# Fitting a minibinder to glycine cleavage system H protein

A lone phenylalanine stands out among the aliphatic and acidic side chains at this site on the glycine cleavage system H protein of Prochlorococcus marinus. A 67-residue minibinder lays two helices against it. All structures and binding outcomes here come from computation, not measurement.

Target sequence: MSYKFPNNLKYADTHEYVKEENGLLKIGVSEFAIDQLGDIVFVELVEKGTNLQKGETFGTIESVKAVEEVYLPFAGEVLSVNESVIDNPEILQNDPIGNGWLLIIKPESNVLLDELMNSDEYKSKVSPN

Starting binder sequence: SEEERLEKKLARRGRNLVKKLKKYRDDPELRDIMEILIEIALRGFPEEMARRKREELREYLLREVRQ

Backbone model:
């Protein structure tokens, strides 16, 4: 099974990805992490307008096997949540990098994206061989 | 309120379960699959609320999946 690791994303140790677009950060979860969860049943996310700190949970992904929390890599204000994924978690299952994004935040100033892994580093982490 | 938040959460889970269960509407194991998903949907809810809502959720799913 091979996973996509787009090089325009940065990745956290907890498997969230970050895409910078127009000064905002789009947050989701890697294909590897989604595959590890199995059959996803529910997604719960914080509300628009919530202010979160680095490392705070912003939601949960529930599968038949497990409940996993998702963590915010950078502090910011939640500008948008993906209601399509909340209403139909299968979108996250099938397209986590595209239509399956979870959150868009307005980050606090001075976000250092290089604190996160690039695609090669993340791929090495999740592909031991 | 907290109760209103939990009621909204459960209602959303119910709608999500209908969508998921429709893929199995012709499956002879539909009822077994439904029971598993009901327990997952009630995961994390207060035990007293889960007890009250279990049958209600089951009836809702049976009604909606047939449509």
């Amino acid at each position: 099974m091979s996973y996509k690791f787009p090089n325009n994303l940065k990745y956290a140790d907890t498997h969230e990805y970050v895409k910078e677009e127009n000064g905002l950060l789009k947050i989701g979860v890697s294909e590897f992490a989604i595959d590890q969860l199995g059959d996803i049943v529910f997604v719960e996310l914080v509300e628009k307008g919530t202010n979160l700190q680095k490392g705070e949970t912003f939601g949960t992904i529930e599968s038949v096997k497990a409940v996993e929390e998702v963590y915010l890599p950078f502090a910011g204000e939640v500008l948008s949540v993906n209601e399509s994924v909340i209403d139909n978690p299968e979108i996250l299952q099938n397209d986590p990098i595209g239509n399956g994004w979870l959150l868009i935040i307005k980050p606090e100033s001075n976000v250092l994206l290089d604190e996160l892994m690039n695609s090669d580093e993340y791929k090495s982490k999740v592909s031991p061989n | 309120s907290e109760e209103e938040r939990l009621e909204k959460k459960l209602a959303r889970r119910g709608r999500n379960l209908v969508k998921k269960l429709k893929k199995y509407r012709d499956d002879p194991e539909l009822r077994d699959i439904m029971e598993i998903l009901i327990e997952i949907a009630l995961r994390g809810f207060p035990e007293e609320m889960a007890r009250r809502k279990r049958e209600e959720l089951r009836e809702y799913l049976l009604r909606e999946v047939r449509q």

Each variant is compared with the baseline, the best design so far.

## L37R

What if the binder's Leu37, in helix 2, becomes arginine?

Prediction: Binding is much weaker. Leucine only grazes target Val41, yet the variant has no reliable pose. A long, charged side chain may be hard to accommodate beside that valine.

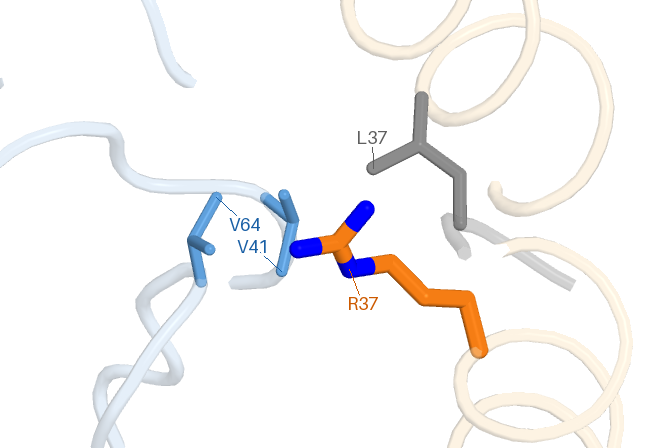
L37R, old side chain in gray and new in orange, with target Val41 and Val64 in blue. Throughout, dashed lines are the polar contacts of just the one model drawn; the description keeps to bonds found in a majority of the models.

## K20R

How does arginine compare with lysine at binder position 20, in helix 1?

Prediction: Binding is essentially unchanged. Arginine keeps the hydrogen bond to the target's Ile40 backbone but loses the Asp39 salt bridge and Val41 packing. New contacts from binder Ile40 and Arg43 may compensate. Lysine stays.

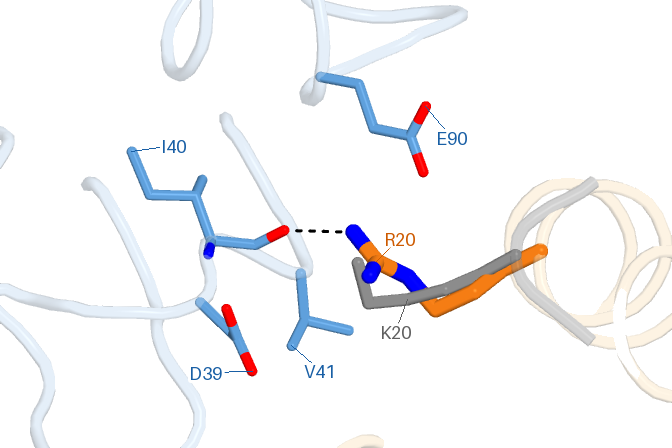
K20R with target Asp39, Ile40 and Val41.

## R12E

What follows a charge reversal at binder position 12, in helix 1?

Prediction: The variant binds more weakly. Arginine rests against target Ile86, which glutamate hardly reaches, and binder Lys20 loses its contacts with target Ile40 and Val41. Nearby target Glu83 and Asp87 may repel the new acid.

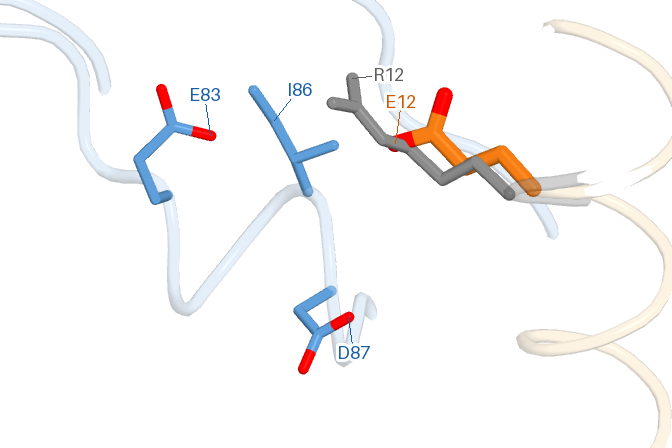
R12E with target Glu83, Ile86 and Asp87.

## R13E+A41D

What happens when each binder helix receives an acid?

Prediction: Binding weakens sharply, and no dependable pose emerges. Both original residues touch target Phe42, and Arg13 pairs with target Glu62. Acids probably suit neither the ring nor its acidic neighbours, though the two effects cannot be separated.

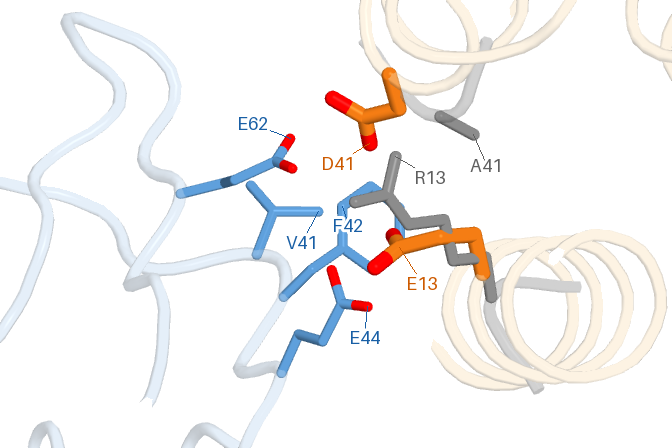
R13E+A41D laid onto the baseline pose, with target Phe42, Glu44 and Glu62.

## I40V

Does shortening the binder's Ile40, in helix 2, matter?

Prediction: The variant binds more tightly. Isoleucine contacts target Phe42 and Val64, whereas valine meets target Val41, Phe42 and Glu62. Binder Arg43 adds a hydrogen bond to the target's Val64 backbone, so the smaller side chain may let this region settle closer. I40V joins the baseline.

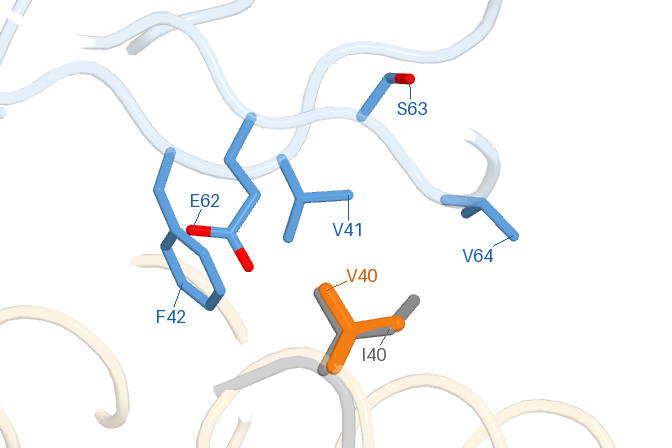
I40V with target Val41, Phe42, Glu62 and Val64.

## L17Y+V40R

What do larger side chains at binder positions 17, in helix 1, and 40 do?

Prediction: Binding stays about level, although the pose shifts. Both positions leave target Phe42. Tyrosine hydrogen-bonds to target Glu62, while arginine forms a salt bridge with it and bonds to the target backbone at Ser63 and Val64. Binder Lys9 and Arg12 now meet the ring as binder Asn16 leaves it. Gains and losses seem to cancel, and neither replacement is kept.

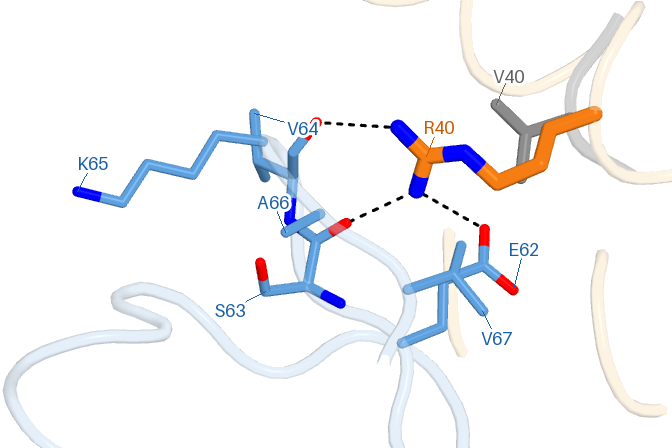
V40R with target Glu62, Ser63, Val64 and Val67, the old binder laid onto the new pose.

## K9Y+K20Y

What if two lysines in helix 1 become tyrosines?

Prediction: Much weaker binding results, with no trustworthy pose. The lysines form salt bridges with target Glu44 and Asp39, respectively. Lost charge or added bulk at either position could be responsible.

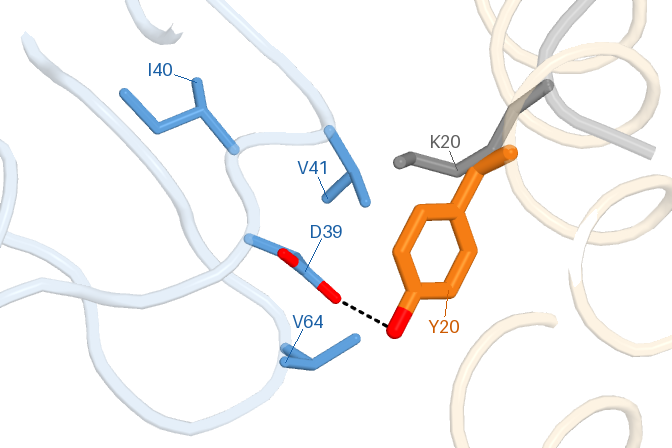
K20Y with target Asp39, Ile40 and Val41.

## N16V+I33R

How does the binder fare with valine at 16, in helix 1, and arginine at 33, in helix 2?

Prediction: Binding is much stronger. Asparagine touches target Phe42 and hydrogen-bonds to the target's Ile86 backbone; valine nestles against target Phe42, Asp87 and Pro89. Binder Arg12 gains salt bridges to target Glu83 and Asp87, and binder Ile36 reaches target Val64. Position 33 has no lasting contact either way, so nonpolar packing by valine is the likelier cause, though it is not isolated. Both replacements enter the baseline.

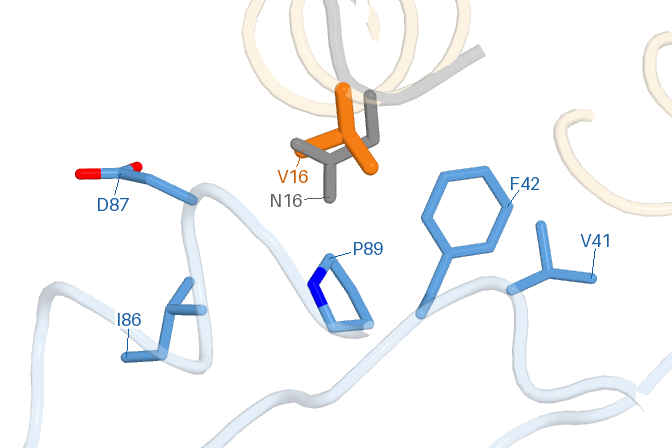
N16V with target Phe42, Ile86, Asp87 and Pro89.

## L17F+A41V

What comes of enlarging two nonpolar binder residues beside target Phe42?

Prediction: The design binds far more weakly. Valine at binder position 41 keeps alanine's contact with the ring, but phenylalanine loses leucine's, and binder Ile36 leaves target Val64. Crowding by either replacement is plausible.

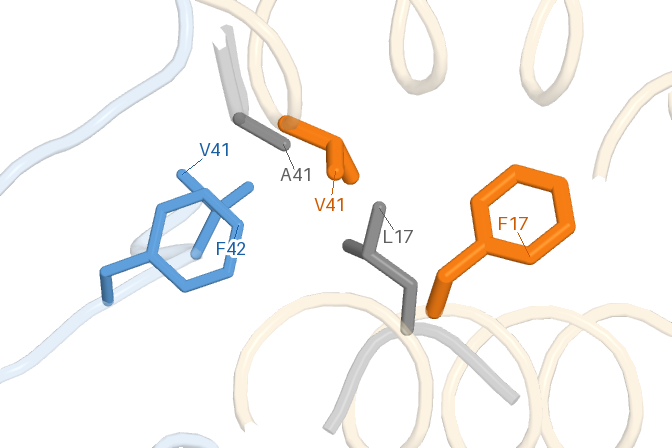
L17F+A41V with target Val41 and Phe42.

## R13I

What if the binder's Arg13, in helix 1, turns nonpolar?

Prediction: Binding is greatly weakened. Isoleucine still touches target Phe42 but cannot reproduce arginine's salt bridges to target Glu44 and Glu62. Binder Lys9 switches from the first acid to the second, and binder Arg12 loses its salt bridges. Arginine apparently serves both the ring and the acids.

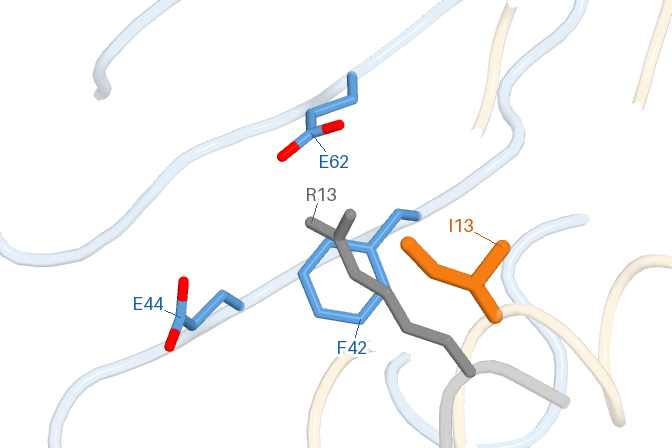
R13I with target Phe42, Glu44 and Glu62.

## R12S+V40N

How do neutral polar residues behave at binder positions 12 and 40?

Prediction: This pair binds much more weakly. Serine gives up arginine's contacts with target Glu83, Ile86 and Asp87. Asparagine hydrogen-bonds to target Glu62 and the Val64 backbone but loses valine's contact with target Phe42. The new bonds seemingly cannot offset the losses.

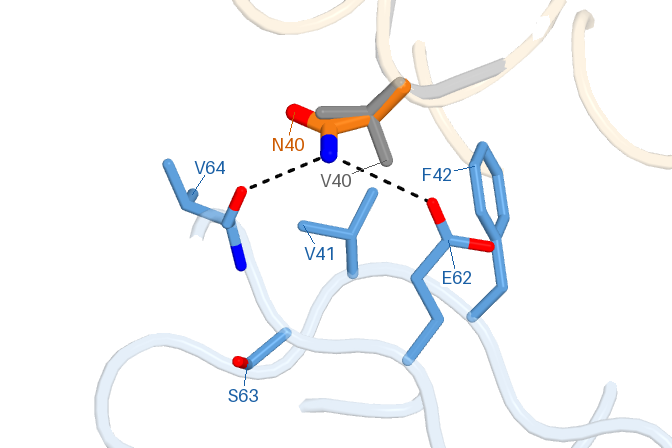
V40N with target Phe42, Glu62 and Val64.

## R33I+I36E

What if helix 2 regains isoleucine at 33 and takes glutamate at 36?

Prediction: Binding is about the same, so the baseline stands. Position 33 still has no lasting contact, and glutamate lies against target Val64 as isoleucine does. This supports N16V as the source of the earlier gain.

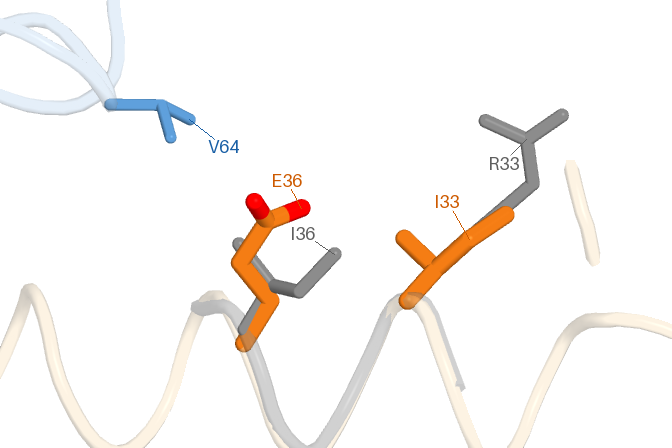
R33I+I36E with target Val64.

## V16E

What does an acid do at binder position 16?

Prediction: It makes binding much weaker. Glutamate still touches target Phe42 but loses valine's packing against target Pro89 and sits close to target Asp87, where like charges probably repel. Binder Arg12 and Lys20 also lose contacts.

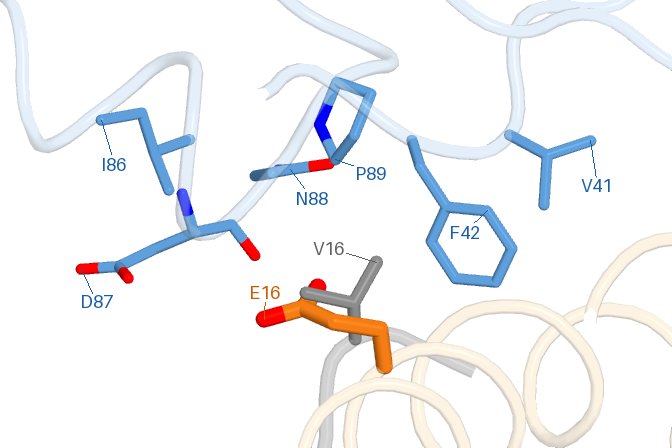
V16E with target Phe42, Asp87 and Pro89.

## R43A

What happens when the binder's loop residue Arg43 is trimmed to alanine?

Prediction: Binding holds roughly steady. Arginine pairs with target Glu62, touches target Val67 and bonds to the target backbone at Ser63 and Val64. Alanine does none of this, and the contacts do not explain the tolerance. Arginine stays.

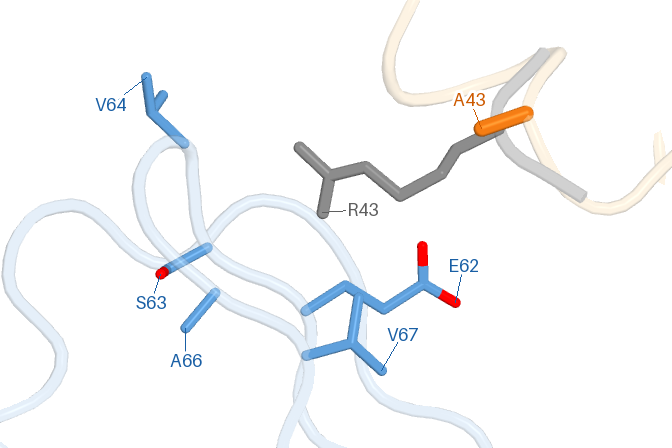
R43A with target Glu62, Ser63, Val64 and Val67.

## V16I+K20R

Do two conservative replacements in helix 1 make a difference?

Prediction: There is no clear change in binding. Isoleucine keeps contact with target Phe42 and Pro89, though not Asp87. Arginine again keeps the bond to the target's Ile40 backbone without the Asp39 salt bridge. The retained contacts appear sufficient, but neither replacement is adopted.

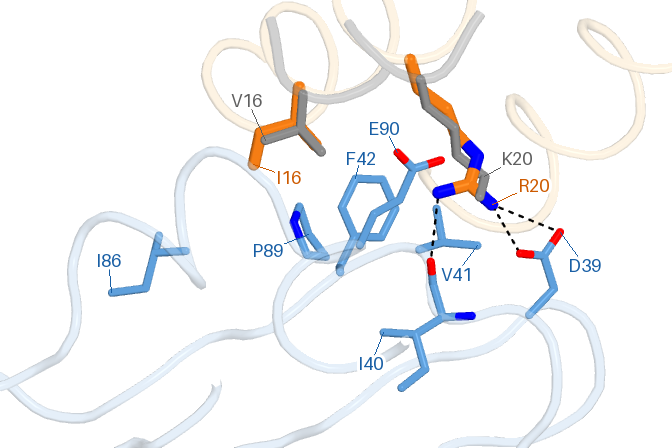
V16I+K20R with target Asp39, Ile40, Phe42 and Pro89.

## R12G

What if binder position 12 has no side chain?

Prediction: Binding remains comparable, and the baseline is kept. The salt bridges to target Glu83 and Asp87 vanish along with the packing on target Ile86, so they appear dispensable. That suggests R12E suffers from its negative charge, and points to V40N in R12S+V40N without proving it.

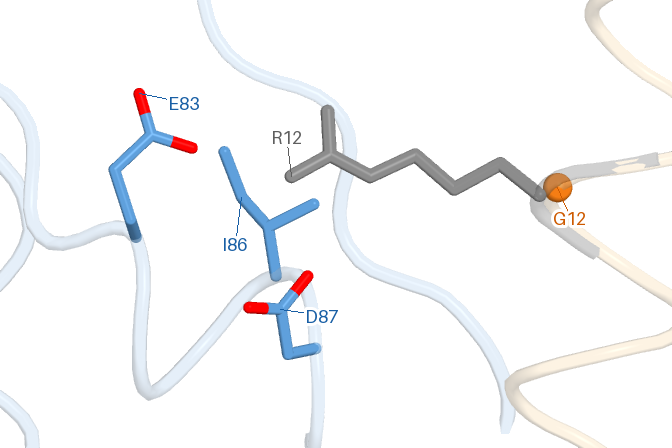
R12G with target Glu83, Ile86 and Asp87.

## R13V

How does valine compare with arginine at binder position 13?

Prediction: The variant binds far more weakly. As with isoleucine, contact with target Phe42 survives while this position's salt bridges to target Glu44 and Glu62 disappear. Packing alone seems insufficient here.

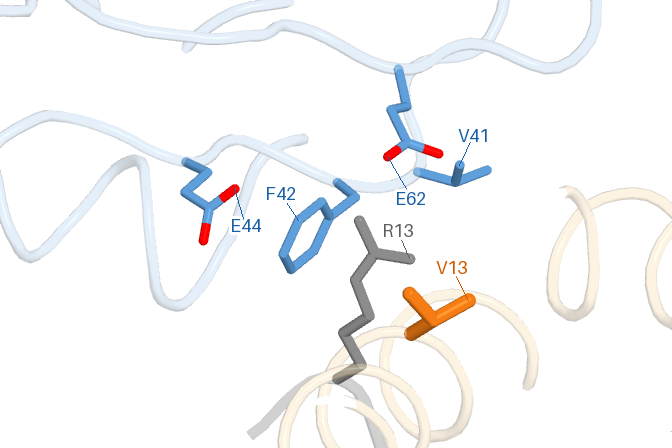
R13V with target Phe42, Glu44 and Glu62.

## L17F

What does phenylalanine at binder position 17 do by itself?

Prediction: Binding is much weaker. Leucine sits against target Phe42, whereas the variant yields no reliable pose. A rigid ring may fit this arrangement poorly; tyrosine is tolerated here, but alongside V40R, with a hydrogen bond and a shifted pose.

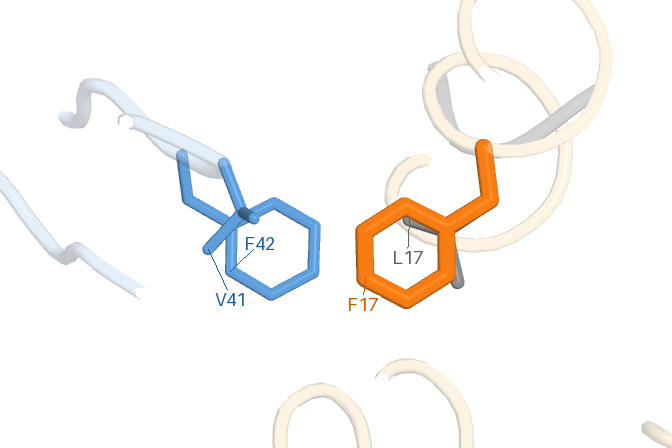
L17F with target Val41 and Phe42.

## N16V+I33R+I40V

The best design overall carries these three replacements and is predicted to bind much more tightly than the start, with a confidently modelled interface.

Final binder sequence: SEEERLEKKLARRGRVLVKKLKKYRDDPELRDRMEILIEVALRGFPEEMARRKREELREYLLREVRQ

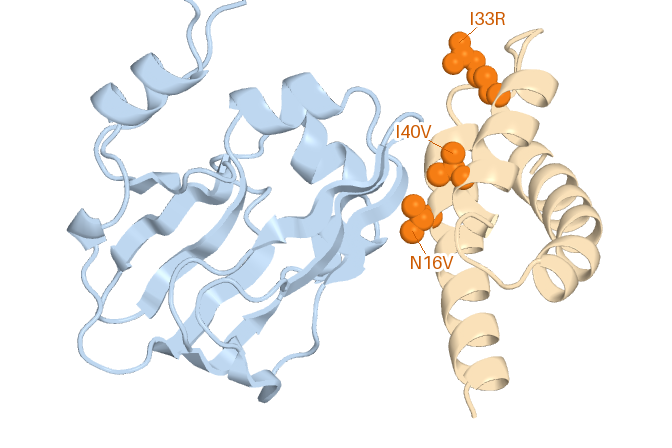
The final complex, with the target pale blue, the binder pale orange and the side chains changed by N16V+I33R+I40V as orange spheres.

## What does this target want from a binder?

The predictions favor modestly sized nonpolar side chains around target Phe42: valine or isoleucine at binder position 16, leucine at 17 and valine at 40. Alanine at 41 also looks suitable, though it is only replaced in pairs. They strongly favor arginine at 13, which spans the ring and target Glu44 and Glu62. Positive charge at 9 and 20 looks worth keeping, while the arginine contacts at 12 and 43 each appear optional, and 33 and 36 tolerate the paired change tried.

They argue against acids at binder positions 12 and 16, acids at 13 and 41 together, branched nonpolar residues at 13, phenylalanine at 17 and arginine at 37.